# Substitutions in a minibinder against a DUF882 protein

The target is a DUF882 domain-containing protein from Gammaproteobacteria.

Target sequence: MDGLDTQRRRFLLGGAACIVAASLPKAAFALPLASGEPRELAMTSINTGEHLNVCYFNGQKYLEDELKLLNNLCRDHRRNVSTDMDEKLYDQLTAIYQQVGAKNPITMISGYRSPATNEMLRKNGGGQAKKSYHMTGQALDFYIEGVPLADIRNAARSLKAGGVGYYPNSGFVHIDTGPVRTW

Starting binder sequence: QTPLERVRALMRLFKRIARIMRRRLRRIQRRGPGQRAGTAYFIFQEIMRQLEEMLQRRERELQ

All structures and binding effects here are computed rather than measured, so they may be mistaken.

## F14W

Phe14, in the binder's first helix, grazes target Asn169. With tryptophan there, predicted affinity is about the same, and the starting design is kept. The larger ring rests against Asn169, but added bulk alone seems to offer little.

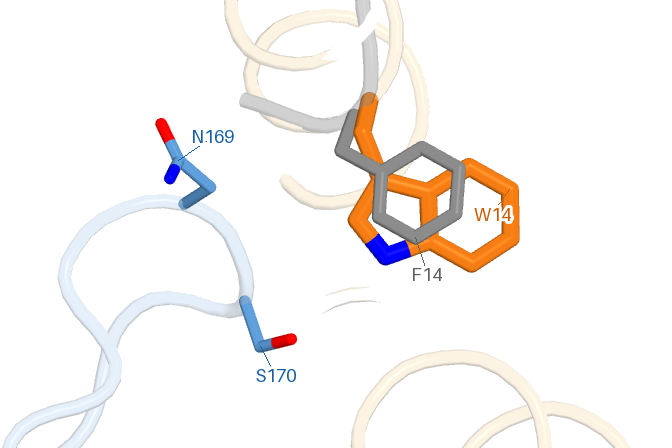
F14W beside target Asn169 and Ser170, with the old side chain gray, the new one orange and target residues blue. Here and below, any dashes link polar atoms that lie close in one sampled model; some don't hold up in repeat predictions, and the text doesn't count them.

## Q29L and I43M

Gln29 in the first helix hydrogen-bonds to the backbone of target Ile46 and touches Gly49, while Ile43 in the second lies against target Met120 and Asn124. With leucine and methionine in their places, the candidate is predicted to bind far worse.

The binder sits differently, with Leu29 brushing target Tyr133 and Thr136 and Met43 finding no lasting partner. Either substitution could be responsible.

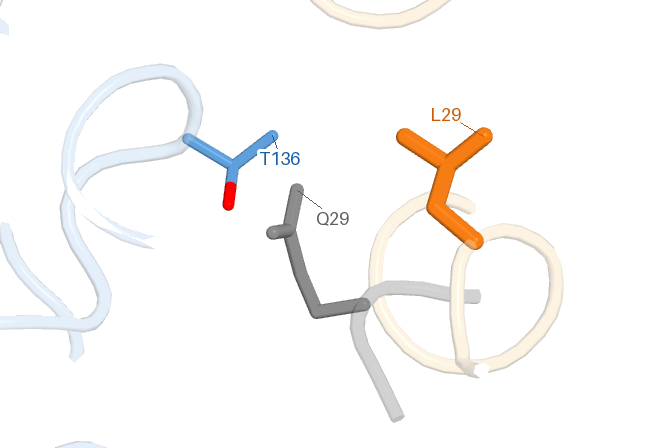
Q29L near target Thr136, with the old binder overlaid on the new pose.

## E52Q

Glu52, in the second helix, touches target Tyr167 and hydrogen-bonds to the backbones and side chains of Asn169 and Ser170. Substituting glutamine makes predicted affinity far lower.

The binder can no longer be placed reliably. Glutamine keeps the shape but trades a charged oxygen for a hydrogen-bond donor, which suggests that this target loop needs a carboxylate.

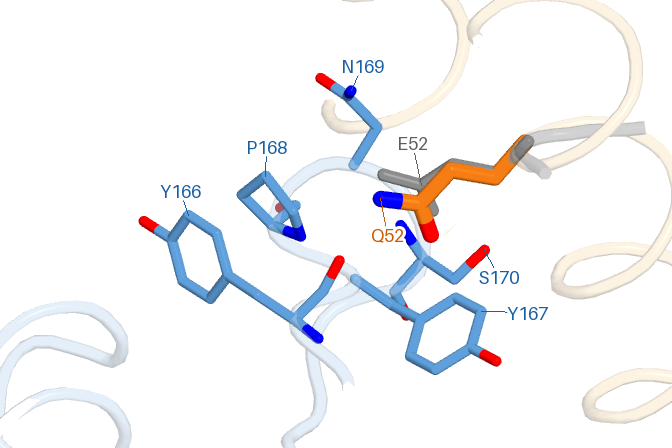
E52Q on the earlier pose, beside target residues Tyr166 through Ser170.

## Q45V and Q50R

Two second-helix glutamines change: Gln45, which skims target Ile109, and Gln50, which skims target Gly125, Gln128 and Ala129. The candidate is predicted to bind worse.

Val45 meets Ile109, and Arg50 bonds to the Gly125 backbone while lying along target Gly127 and Gln128. Binder Arg22, Gln29 and Ile43 all lose some packing, which may outweigh these gains.

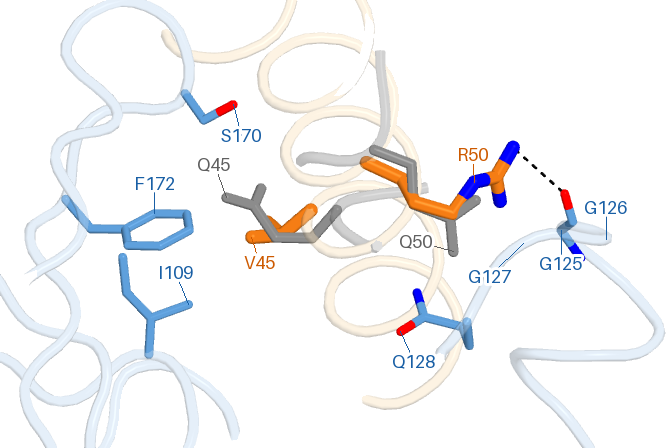
Q45V and Q50R with target Ile109, Gly125, Gly127 and Gln128.

## K15R and Q29S

In the first helix, Lys15 leans on target Asn169, and Gln29 bonds to the backbone of target Ile46. Arginine and serine at these positions leave predicted affinity essentially unchanged, and neither is kept.

Arg15 adds a hydrogen bond to Asn169, while the short Ser29 hardly reaches the Ile46 loop. The effects may cancel, or both may be small.

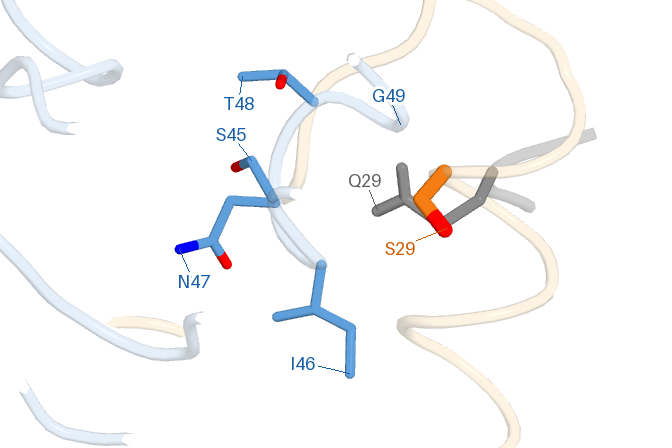
Q29S beside target residues Ser45 through Gly49.

## R26P

Proline replaces first-helix Arg26, which only brushes target Tyr143 and Glu145. The candidate is predicted to bind about as well as the start, which remains the best design so far.

Pro26 nestles against target Ile46, but binder Gln29 loses its hold nearby. A useful nonpolar contact may be offset by proline's tendency to distort helices.

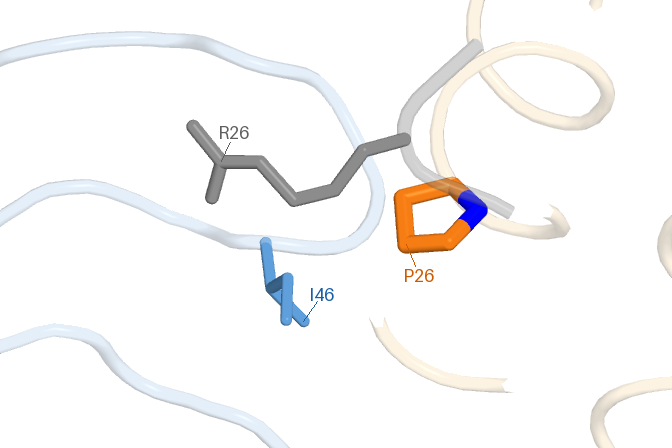
R26P near target Ile46, with the old binder overlaid on the new pose.

## Q29E and Q50K

These substitutions put charges at binder Gln29, beside target Ile46 and Gly49, and binder Gln50, near target Gly125. Predicted affinity is far lower.

No dependable arrangement emerges, so contacts cannot explain the drop. Glutamate cannot donate a hydrogen bond as glutamine does, but R26P loses the Gln29 bond without a net penalty, so that is unlikely to be the whole cause.

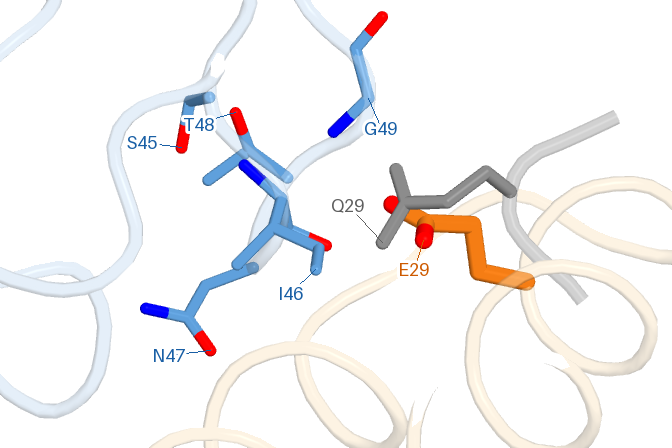
Q29E on the earlier pose, beside target residues Ser45 through Gly49.

## I43R

Binder Ile43, which rests on target Met120 and Asn124, becomes arginine. This candidate is predicted to bind far worse and has no well-defined position on the target. A long, charged side chain probably suits the greasy Met120 surface poorly.

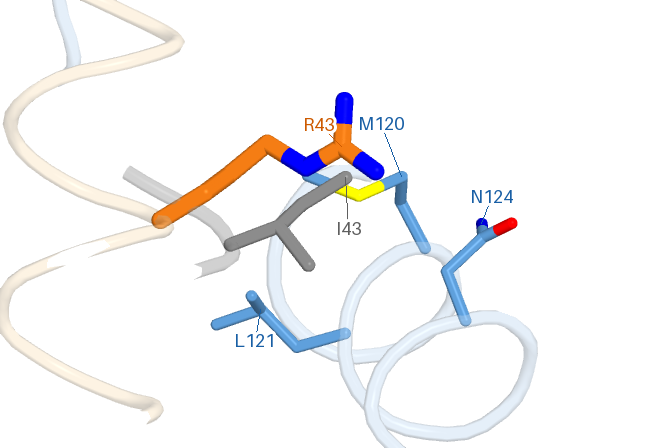
I43R on the earlier pose, with target Met120, Leu121 and Asn124.

## E53I

Glu53, in the second helix, both lies against target Tyr167 and hydrogen-bonds to it. With isoleucine, predicted affinity is lower. Ile53 keeps the packing but cannot bond to the tyrosine hydroxyl, the likely source of the loss.

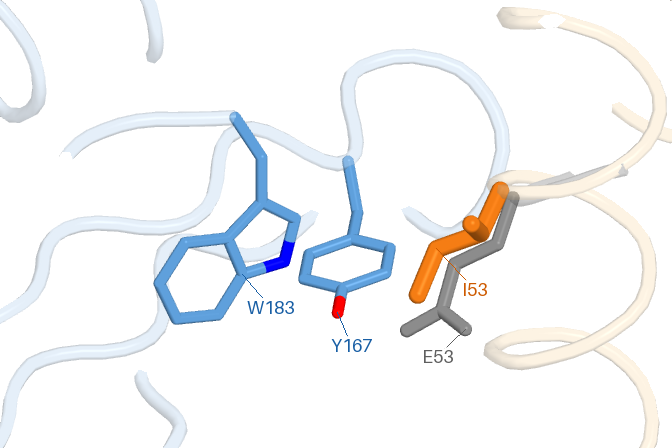
E53I with target Tyr167 and Trp183.

## E53V

The same glutamate, the partner of target Tyr167, now becomes the smaller valine. The candidate is predicted to bind worse than the best design so far.

Val53 still touches Tyr167, but neither it nor binder Arg49 hydrogen-bonds to that residue. Both nonpolar replacements point to a need for a polar partner here.

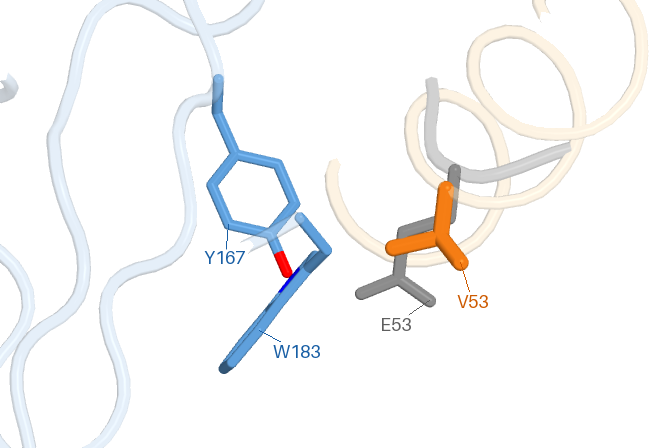
E53V with target Tyr167 and Trp183.

## E52H

Histidine replaces binder Glu52, the hydrogen-bond partner of target Asn169 and Ser170. Predicted affinity is far lower, and the binder's placement becomes uncertain. A mostly neutral ring presumably cannot reproduce the carboxylate's network.

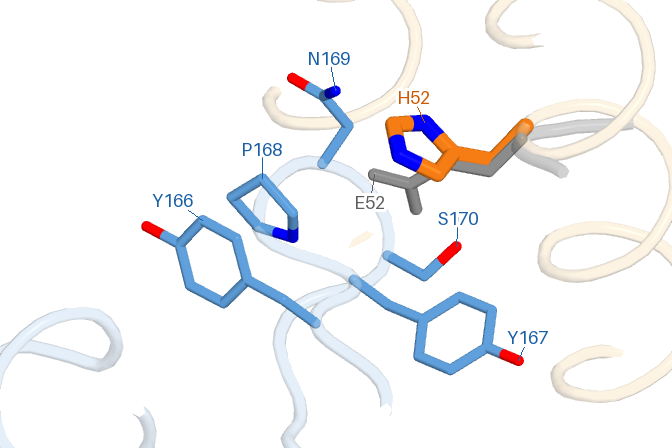
E52H on the earlier pose, beside target residues Tyr166 through Ser170.

## F14H

Histidine replaces binder Phe14, at the edge of target Asn169. The candidate is predicted to bind far better and becomes the best design so far.

His14 lies against Asn169 and hydrogen-bonds to target Ser170. Tryptophan makes the same packing contact without benefit, so the hydrogen bond is the likelier explanation. Binder Tyr41 also gains contact with target Ile46, which may contribute.

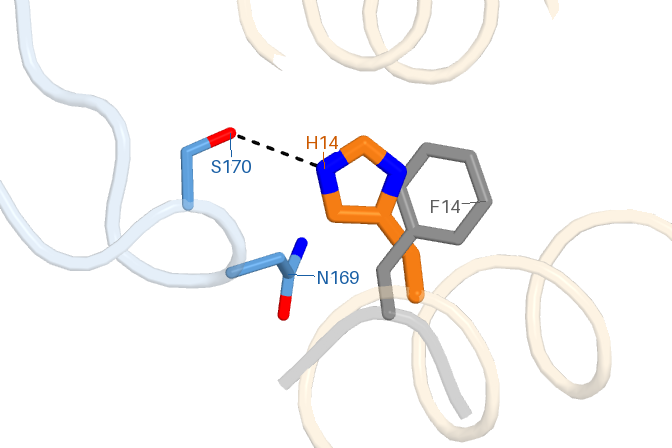
F14H beside target Asn169 and Ser170.

## H14N and E52S

Binder His14 and Glu52 both engage target Asn169 and Ser170. When they become asparagine and serine, predicted affinity is far lower than for the F14H design.

The complex has no trustworthy geometry. The smaller side chains may fall short of the loop, and earlier results suggest that losing Glu52 could be enough by itself.

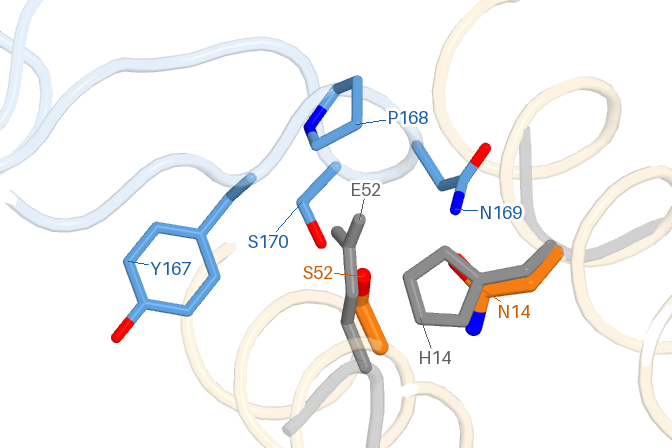
H14N and E52S on the earlier pose, beside target residues Tyr167 through Ser170.

## Q56E

Gln56, late in the second helix, hydrogen-bonds to the backbone of target Tyr166. The glutamate version is predicted to bind worse.

Glu56 makes no persistent contact. The glutamine amide probably donates to a backbone carbonyl, which a carboxylate cannot do.

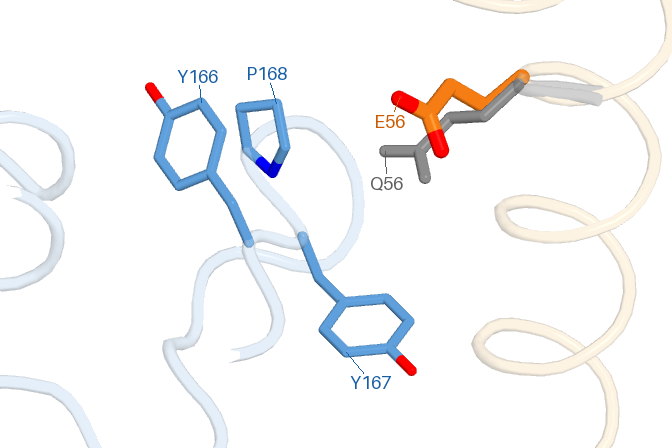
Q56E with target Tyr166, Tyr167 and Pro168.

## E46W

Second-helix Glu46 forms a salt bridge with target Arg113 and touches Leu121. With tryptophan, predicted affinity is far lower.

No convincing binding mode remains. Losing the charge pair and crowding the site with a large ring are both plausible causes.

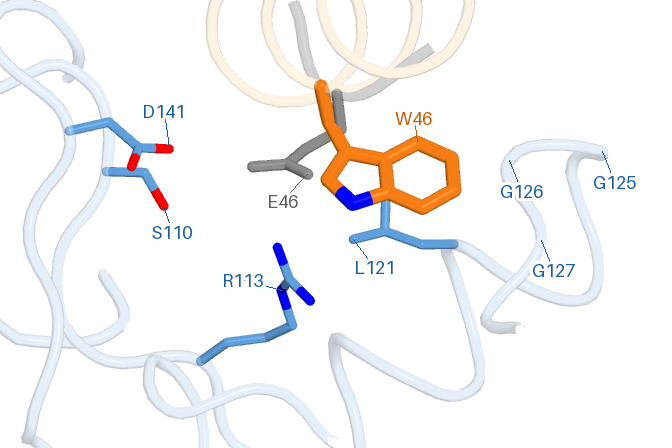
E46W on the earlier pose, with target Arg113, Leu121 and Asp141.

## R26I and G34S

Binder Arg26 lightly contacts target Tyr143 and Glu145, while Gly34, in the loop between the binder's helices, has no regular partner. With isoleucine and serine, predicted affinity is higher, and both are carried forward alongside His14.

Ile26 sits against target Ile46, and Ser34 just reaches target Asn47. Isoleucine may supply the nonpolar contact seen with proline without straining the helix, although its effect cannot be separated from serine's.

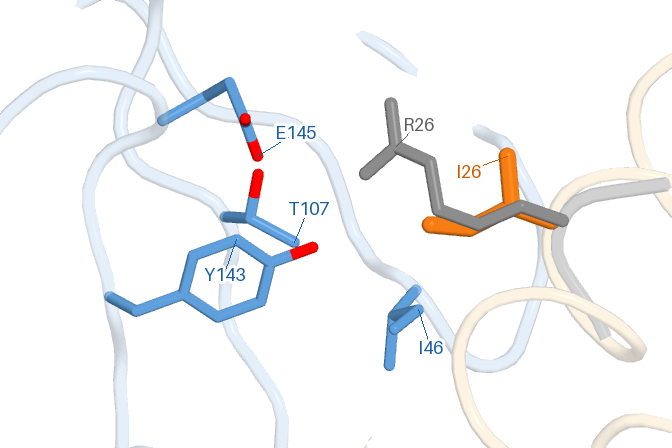
R26I with target Ile46, Thr107, Tyr143 and Glu145.

## A18M and Q45V

First-helix Ala18 touches target Ser170. In the best design so far, binder Gln45 lies against target Ile109 and Phe172 and bonds to the Ser170 backbone. With methionine and valine, the candidate is predicted to bind better, and both substitutions are kept.

Met18 stays on Ser170, Val45 only skims Ile109 and Phe172, and binder Gln35 gains a bond to the backbone of target Arg78. Methionine may cover more surface, but the contacts do not clearly explain the gain, and neither substitution is tested alone.

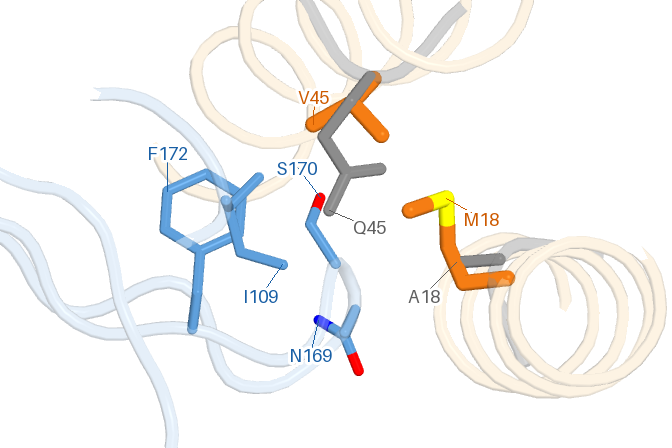
A18M and Q45V with target Ile109, Asn169, Ser170 and Phe172.

## R22N and R49I

First-helix Arg22 touches target Ile46 and Tyr143 and bonds to the Ser170 and Gly171 backbones. Second-helix Arg49 forms a salt bridge with target Asp141 and lies on Tyr167 and Phe172, close to the target's like-charged Arg113. Substituting asparagine and isoleucine makes predicted affinity far lower.

The binder shifts, and its His14 loses the bond to Ser170. Asn22 scarcely reaches that loop, while Ile49 keeps the aromatic contacts without the salt bridge. Lost polar interactions at either position may be responsible.

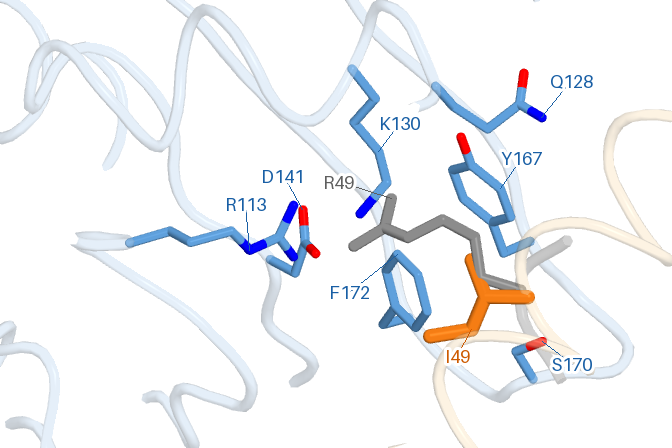
R49I with target Arg113, Asp141, Tyr167 and Phe172.

## The final design

The best design overall carries F14H, A18M, R26I, G34S and Q45V, and is predicted to bind far better than the start.

Final binder sequence: QTPLERVRALMRLHKRIMRIMRRRLIRIQRRGPSQRAGTAYFIFVEIMRQLEEMLQRRERELQ

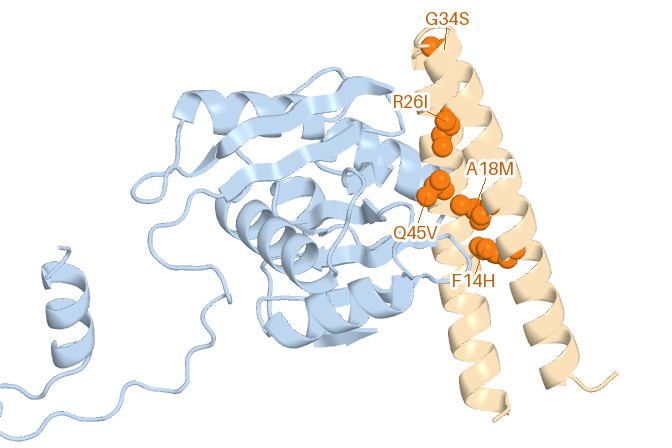
The final complex, with the target pale blue, the binder pale orange and side chains that differ from the start as orange spheres.

## What this target wants from a binder

The predictions favor closely matched polar partners for the target stretch from Tyr166 to Gly171. On the binder, that means glutamate at 52, histidine at 14, glutamate at 53 and glutamine at 56. They also favor binder Glu46 opposite target Arg113, and keeping binder Arg22 and Arg49, though these arginines are only tested together.

Nonpolar side chains appear to suit the flanking patches. Binder Ile43 covers target Met120, with the untested binder Phe42 alongside, and binder Leu25, Ile26 and Tyr41 gather around target Ile46. Ile26 with Ser34, and Met18 with Val45, are supported only as pairs.

The predictions argue against replacing binder Glu52, even with glutamine, and against arginine at 43, tryptophan at 46, branched nonpolar residues at 53 or glutamate at 56. Packing alone appears to be a poor exchange for a well-placed hydrogen bond or salt bridge.